Substitutions in a nanobody against an Alteromonas HPt domain-containing protein

Target, the HPt domain-containing protein from Alteromonas: MSDDVLANAEPSELSAKPEKEPNQRLNALSDEYWQKDDAIERIMGDKALFTRVCDLYSQNAPEKFKLLEKAVEGQDFTQVQVLSLKLKGMSADIGAVQLQKEFEALWELSKVADWVKVKAQLPSIGDDLNTFLELLEVA

Starting nanobody, numbered sequentially along the chain: QVQLVESGGGLVQSGDSLRLSCTASGRLFSFYDVGWYRQAPGKRRELVADIFIGGDTNYADSVKGRFTISRDNTKDTVYLQMNSLKPEDTAVYYCNADDWRRSAEYWGKGTQVTVSS

Backbone model:
């Protein structure tokens, strides 16, 4: 039985066979990963601005994440904090809530200089980022 | 190329409020992520608050609940409302703007805030 808000519940979408036709990067994922409607609402429903912010995210987040990885490798505390907060805010801007939480957690770990845990988090965050970017690009 | 102009600093007493403004010389400030940093004598510069294009914000723990950052895109201006000021808030406050095209980070020249006990 579904305990969904609604019925739905049924994954009647179980057969979501409707092709994965690109509907631009704005039509992608489940609410757990991409809270797209909430993000659009925060900029007053301006979908054109939202599209542009998503484009900028796709263009800039990979480079900033590489810089973050280098900062972690060098234990550059100041850069790790700056880059993790930047990526947190960028992810929040487009409604990438899981990434937002992951970068925030990385920031908290960097505040106490727990480099073992900071390094341990990077691969899974990188995988999540790449998955999100691929969905943005397929659309 | 872009110049940031801070204003609104000054000398106030503990408990007072001040509002800082940061205005960009260019148009399209709405495409920048903007932050306020501060530096007290002998200390490293630290983040106070920042605001992103989509409205997300960060605050230093020491200012949460007292400071509010906001953005007025029609005036190309970002504000920092500072309430319940304390002597430890004394510092030079700098505006920082990050152009999403990744190549440009801009800093203002700073505005002094002094809070006497």

Every structure and outcome here reflects a computed view of the interface, and none was measured in a laboratory.

1. Phe52Tyr/Gly54Ser, in CDR2, was predicted to be severely damaging relative to the starting nanobody, the first parent. Phe52 had rested against target Lys86 and Gly89, and the backbone of Gly54 had hydrogen-bonded to target Asp93. The variant could not be placed reliably. Both substitutions added bulk, which may have crowded a close fit against the target helix.

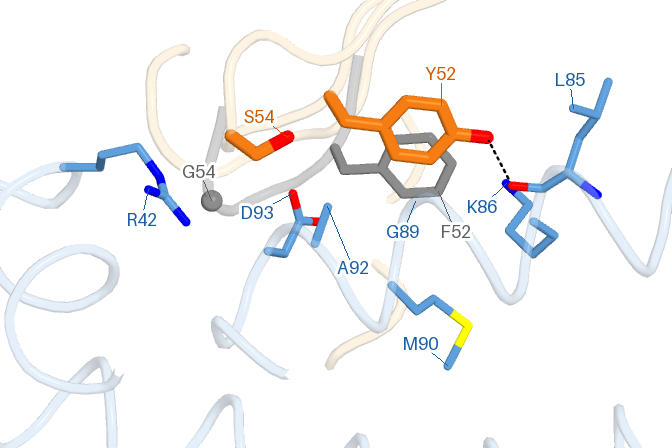
Phe52Tyr/Gly54Ser, with old side chains in gray, new ones in orange and target residues, including Lys86, Gly89 and Asp93, in blue. Each close-up shows one of several predicted models, with close polar atoms joined by dashes; the description keeps to bonds found in a majority of the models.

2. With Phe31Glu/Asn58Arg, predicted affinity fell sharply. In the parent, Phe31 of CDR1 lay against target Leu49 and Arg52, while Asn58 of CDR2 contacted target Leu85 and hydrogen-bonded to Lys88. No dependable pose emerged. A carboxylate beside a leucine and an arginine beside a lysine were both plausible liabilities.

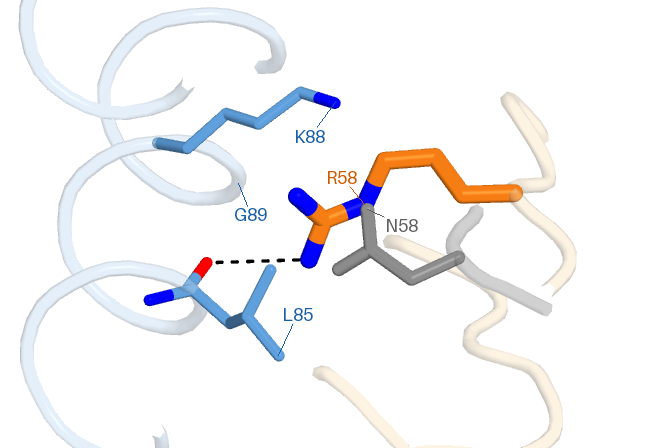
Asn58Arg beside target Leu85, Lys88 and Gly89.

3. The predicted effect of Gly55Asp/Arg102Tyr was negative. Gly55 in CDR2 had only grazed target Asp93, and neither Asp55 nor either residue at CDR3 position 102 held a steady contact. Elsewhere, binder Arg44 gained a salt bridge to target Asp76, and binder Lys64 approached the like-charged target Lys111. These mixed changes gave no clear explanation.

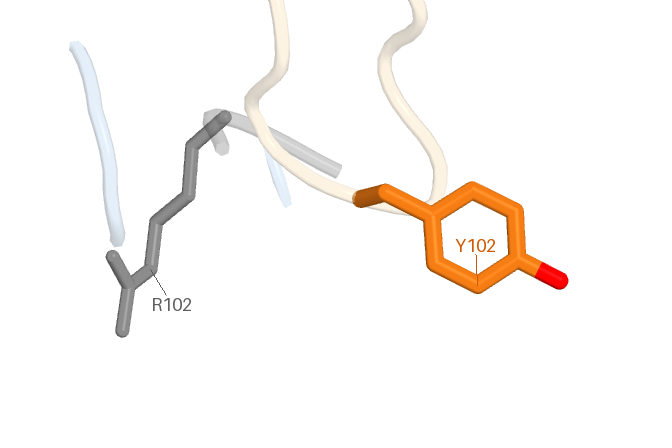
Arg102Tyr, with the old binder laid onto the new pose and no target residue near enough to draw.

4. Arg101Glu/Arg102Gly, in CDR3, was predicted to stabilize the complex greatly and became the parent. Neither arginine had engaged the target steadily, and their replacements merely brushed target Leu56, with Gly102 also near Asn60. Binder Tyr32 gained packing on target Leu56, and binder Tyr37 on target Val82, while Phe31 lost target Arg52 and Ile53 lost its backbone hydrogen bond to target Asp93. Reducing the loop's positive charge may have suited a site rich in lysine and arginine, though neither substitution was tested alone.

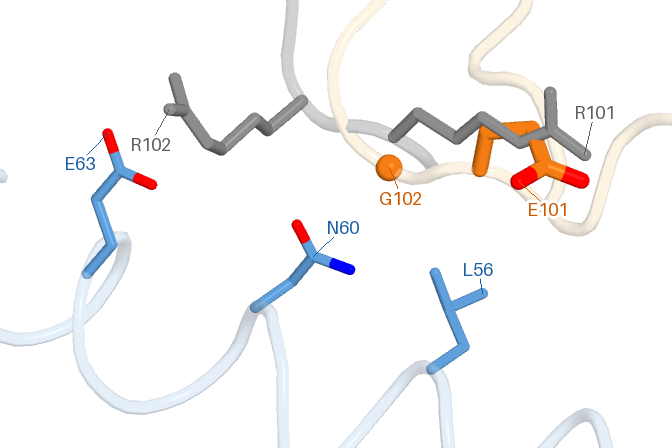
Arg101Glu/Arg102Gly near target Leu56, Asn60 and Glu63.

5. Phe52Lys/Gly54Ala was predicted to be very harmful to the new parent, in which Phe52 covered target Lys86, Gly89, Met90 and Asp93, and Gly54 kept its backbone bond to Asp93. The variant's placement was too uncertain to interpret. Putting a positive charge beside target Lys86 in place of a ring, or restricting the glycine's backbone, could have been responsible.

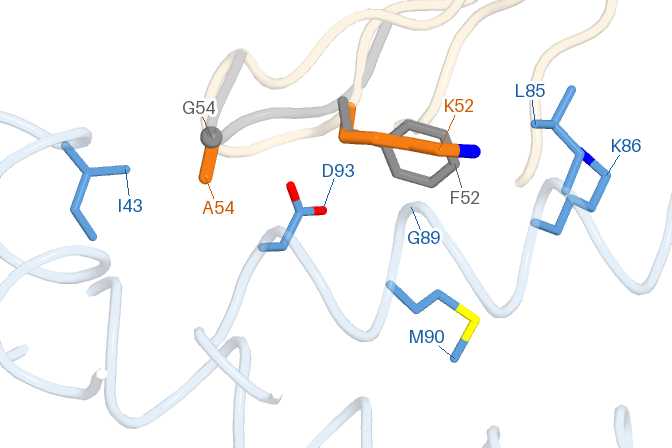
Phe52Lys/Gly54Ala with target Lys86, Gly89, Met90 and Asp93.

6. Tyr32Asn/Gly54Trp/Asp98Ser, spanning all three CDRs, had a strongly negative predicted effect. Tyr32 had packed against target Leu56 and Met90, whereas Asn32 only skimmed Met90 and Asp93. Trp54 traded the backbone hydrogen bond for packing on target Ile43, Leu49, Val53 and Asp93, and Ser98 reduced a salt bridge with target Lys86 to a hydrogen bond. The nanobody shifted, gaining framework contacts but loosening those of Asp56 and Asn58. The added packing apparently did not repay what was displaced.

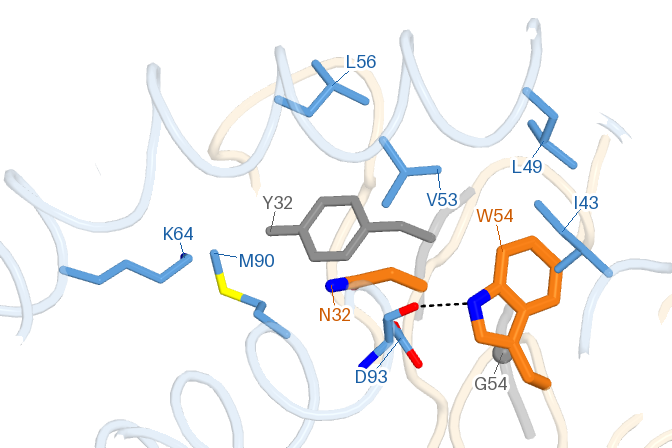
Gly54Trp and Tyr32Asn among target Ile43, Leu49, Val53, Leu56, Met90 and Asp93.

7. Predicted affinity fell steeply with Gly55Trp/Asp99Leu. Trp55 scarcely reached target Arg42 and Asp93, adding little to the glycine's faint contact, and CDR3 position 99 had no steady partner before or after. The cost may have been indirect: binder Asp33 lost its salt bridge to target Lys86 and sat near the like-charged target Asp93. The packing gained by Tyr32 and Tyr37 in design 4 also disappeared, although Phe31 and Ile53 recovered their earlier contacts.

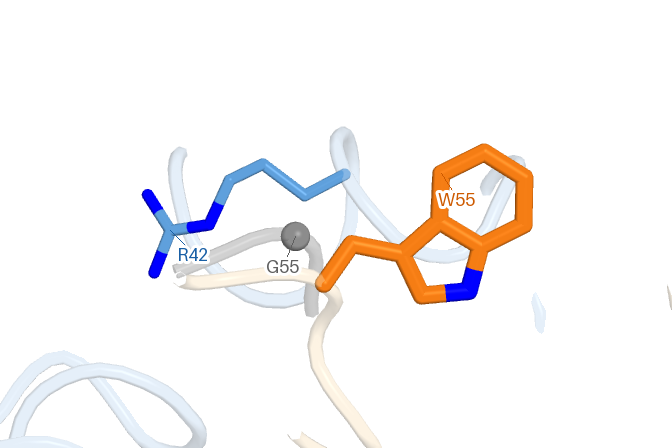
Gly55Trp beside target Arg42.

8. Tyr32Phe/Gly54Lys was predicted to destabilize the complex greatly. No trustworthy pose showed what became of Tyr32's packing on target Leu56 and Met90 or Gly54's bond to target Asp93. Since phenylalanine preserved the ring, suspicion fell more on the lysine, but the pair did not separate the two.

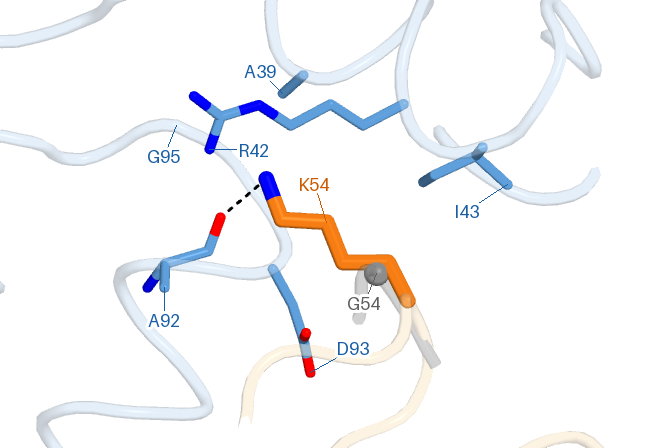
Gly54Lys with target Arg42, Ile43, Ala92 and Asp93.

9. Phe52Ile/Trp100Thr was predicted to be highly damaging. It removed two aromatic residues: Phe52 from the surface around target Gly89, and Trp100 of CDR3 from target Leu49, Val53 and Leu56. The variant found no convincing position, perhaps because smaller, beta-branched side chains could not cover the same surfaces.

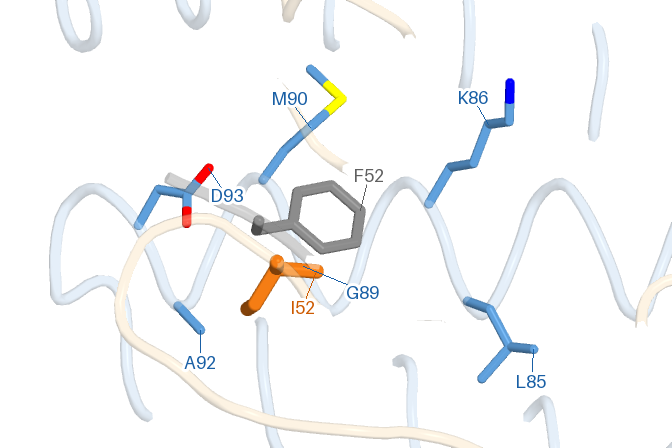
Phe52Ile facing target Lys86, Gly89, Met90 and Asp93.

10. Asp33Ser/Asp98Glu/Gly102Arg was predicted to be advantageous and was carried forward as the parent. Asp98 had formed a salt bridge with target Lys86 alone, while the longer Glu98 reached both Lys64 and Lys86. Ser33 replaced its predecessor's salt bridge to Lys86 with a hydrogen bond, binder Asp50 gained a bridge to that lysine, and Tyr37 left target Val82. Position 102 stayed peripheral, near target Asn60. Pairing both lysines was a plausible source of the gain, and arginine's return suggested that Gly102 had not been essential.

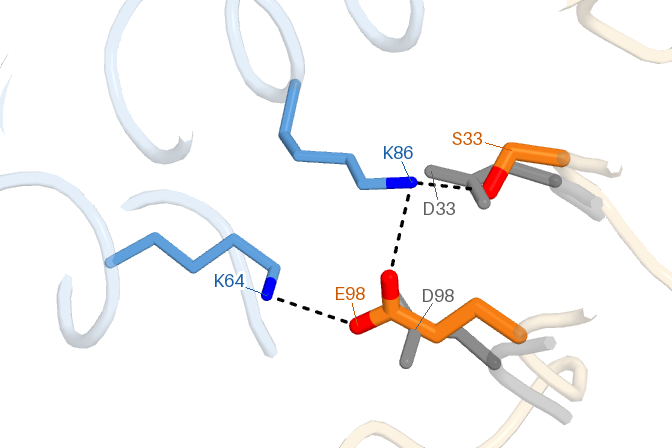
Asp98Glu and Asp33Ser with target Lys64 and Lys86.

11. For Phe52Leu/Asn58His, the predicted effect was strongly negative. Leu52 contacted target Gly89 and Asp93 but lost the ring's packing on Lys86. His58 preserved the asparagine's packing and hydrogen bond with target Leu85 but not its bond to Lys88, and binder Trp100 exchanged target Val53 for Lys64. Even fairly conservative replacements seemed to miss details of shape and hydrogen bonding.

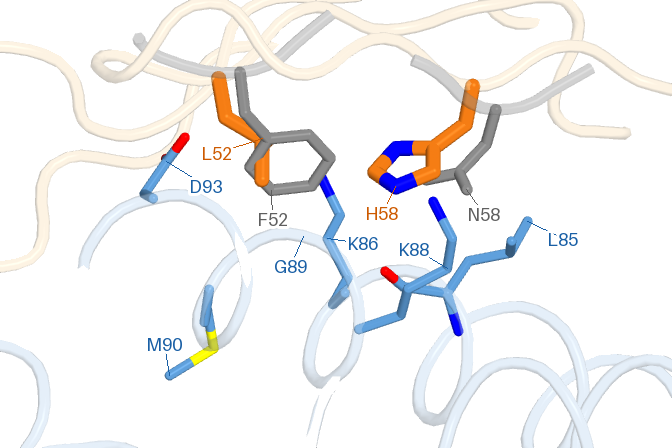
Phe52Leu/Asn58His along target Leu85, Lys86, Lys88, Gly89 and Asp93.

12. Tyr32Ala/Phe52Tyr/Arg102Gly was predicted to be very harmful. Ala32 gave up the packing on target Leu56 and Met90, Tyr52 lay on target Gly89 and Asp93 without Lys86, and Gly102 had no steady contact. Binder Ser33 and Asp50 both released target Lys86. New contacts from binder Phe29, Trp100 and Glu105, the latter a salt bridge to that same lysine, apparently did not compensate.

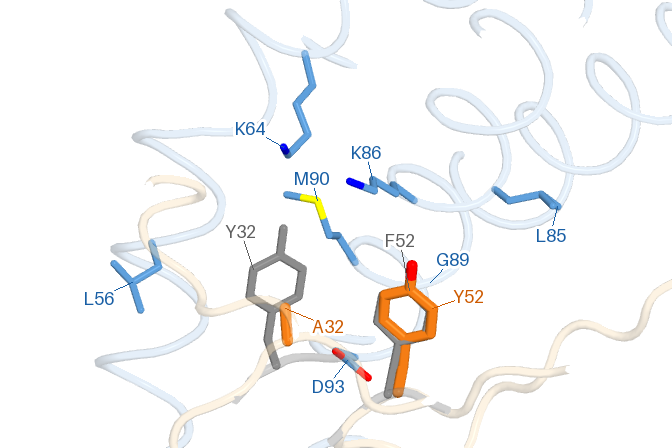
Phe52Tyr and Tyr32Ala with target Leu56, Lys86, Gly89, Met90 and Asp93.

13. Asp56Ser/Asn58Lys, in CDR2, brought a large fall in predicted affinity. Ser56 stayed on target Ala92 and gained hydrogen bonds to Asp93, but the aspartate's salt bridge to target Lys88 was gone. Lys58 abandoned the asparagine's bonds to target Leu85 and Lys88 and lay against Lys88 and Gly89. Target Lys88 thus lost its polar partners and acquired a positive neighbour, which probably outweighed the new bonds.

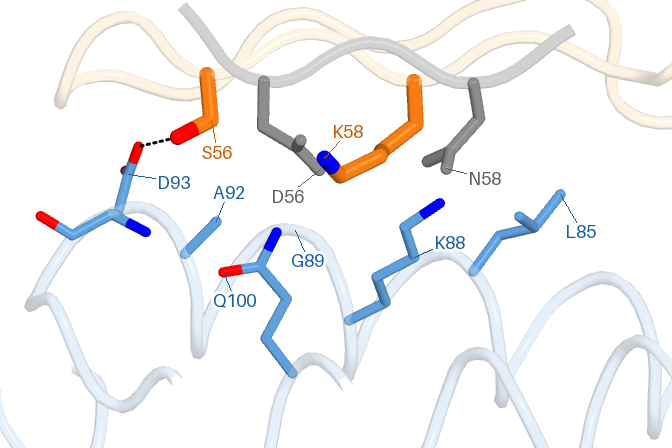
Asp56Ser/Asn58Lys near target Leu85, Lys88, Ala92 and Asp93.

14. Ser33Asp/Phe52Lys was predicted to destabilize the complex severely. Ser33 had hydrogen-bonded to target Lys86 and Phe52 had covered target Lys86 and Gly89, but the variant yielded no reliable arrangement. Earlier parents had accommodated Asp33, making Lys52 the likelier cause, although aspartate might have behaved differently alongside Glu98.

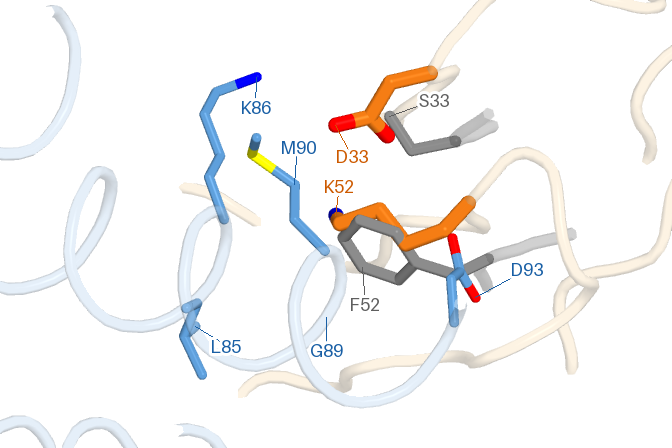
Ser33Asp/Phe52Lys beside target Lys86, Gly89 and Asp93.

15. Tyr32Ile/Phe52Arg was predicted to be harmful. Ile32 lost the tyrosine's hold on target Leu56 and Met90. The binder's new Arg52 left target Lys86 but hydrogen-bonded to the backbone of Gly89 and formed a salt bridge with Asp93, while binder Phe29 gained packing on target Ile43 and Leu49. Those gains may have cushioned the loss, but binder Ser33, Asp50 and Gly54 all surrendered their polar contacts.

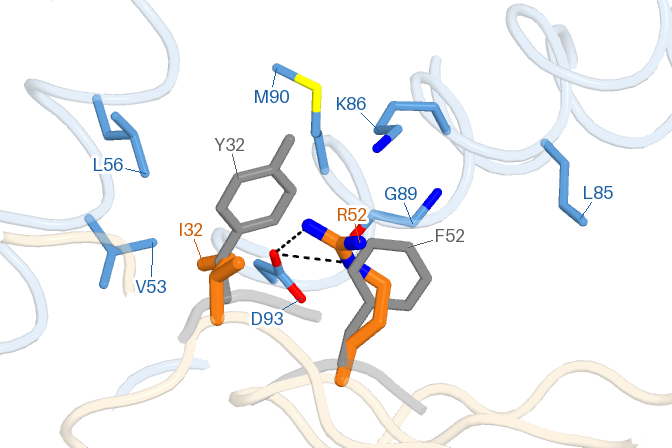
Tyr32Ile/Phe52Arg with target Val53, Leu56, Lys86, Gly89 and Asp93.

16. With Tyr32Arg/Glu101Tyr, predicted affinity fell a long way. Arg32 kept contact with target Met90 but lost Leu56 and came close to the positive target Lys64. Tyr101 hydrogen-bonded to target Arg52, where Glu101 had only grazed Leu56. Both substitutions made the binder more positive, which likely suited this basic surface poorly.

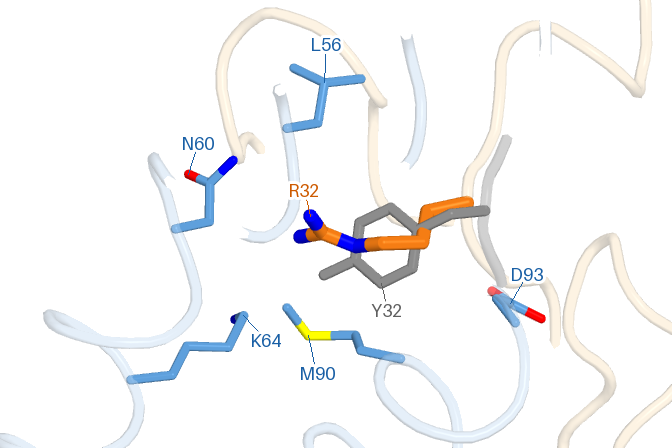
Tyr32Arg among target Leu56, Asn60, Lys64 and Met90.

17. Ser30Arg/Asp56Pro was predicted to be helpful and was kept. Ser30 in CDR1 had lacked a steady partner, whereas Arg30 lay against target Leu49. Pro56 gave up the salt bridge to target Lys88 and packed on Ala92 and Asp93. Binder Phe31 gained target Leu49, Arg52 and Leu56, although Tyr32 left target Met90, and Ser33 and Asp50 left target Lys86. Better CDR1 packing or a stiffer CDR2 could have explained the gain.

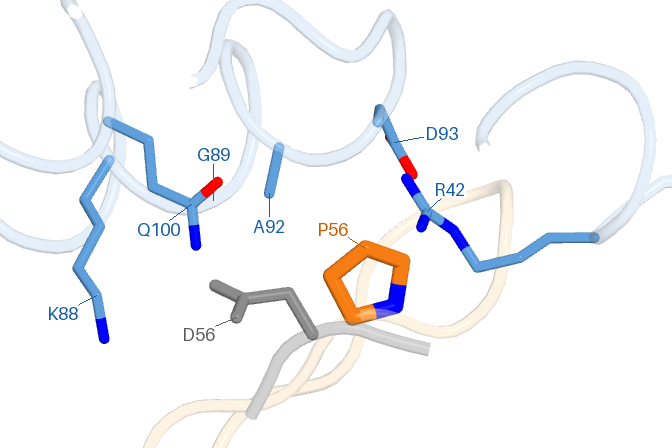
Asp56Pro near target Lys88, Ala92 and Asp93.

Design 17 was the best overall, with predicted affinity far above that of the starting nanobody. It carried Ser30Arg/Asp33Ser/Asp56Pro/Asp98Glu/Arg101Glu, position 102 having returned to arginine.

Final sequence: QVQLVESGGGLVQSGDSLRLSCTASGRLFRFYSVGWYRQAPGKRRELVADIFIGGPTNYADSVKGRFTISRDNTKDTVYLQMNSLKPEDTAVYYCNAEDWERSAEYWGKGTQVTVSS

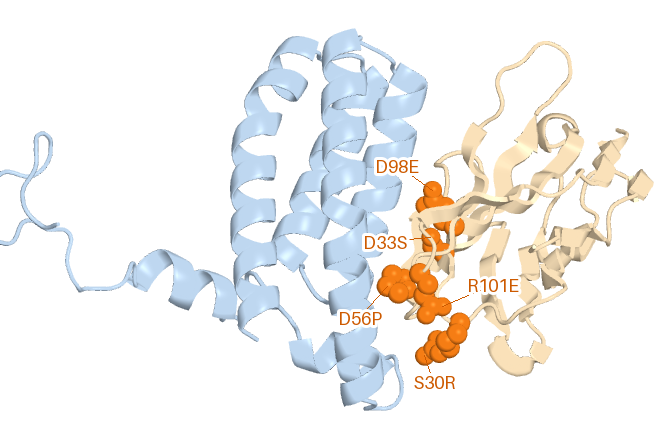
The whole final complex, with the target pale blue, the binder pale orange and side chains that differ from the start as orange spheres.

The predictions favored a binder that fitted CDR2 closely against the target helix bearing Leu85 and Asp93. This meant Phe52 over target Lys86, Gly89 and Met90, the backbones of Ile53 and Gly54 bonded to target Asp93, and Asn58 bonded to target Leu85 and Lys88. Proline suited position 56, where a salt bridge was dispensable. Hydrophobic side chains covered the neighbouring surface, with Phe31 on target Leu49 and Leu56, Ile53 on target Val53, and Trp100 on target Leu56, Tyr57 and Met90.

Around that packing, the predictions favored acidic partners for the target's basic residues: Glu98 for Lys64 and Lys86, Glu101 for Arg52, and framework Asp61 for Lys111. They disfavored positive side chains at binder positions 32 and 58, near target lysines, yet accepted arginine at 30 and 102. Every design that replaced Tyr32, Phe52, Gly54, Gly55 or Asn58 fared worse, as did those that removed Phe31 or Trp100. Because these substitutions always came with others, the predictions argued for keeping those residues without establishing the cost of losing each one.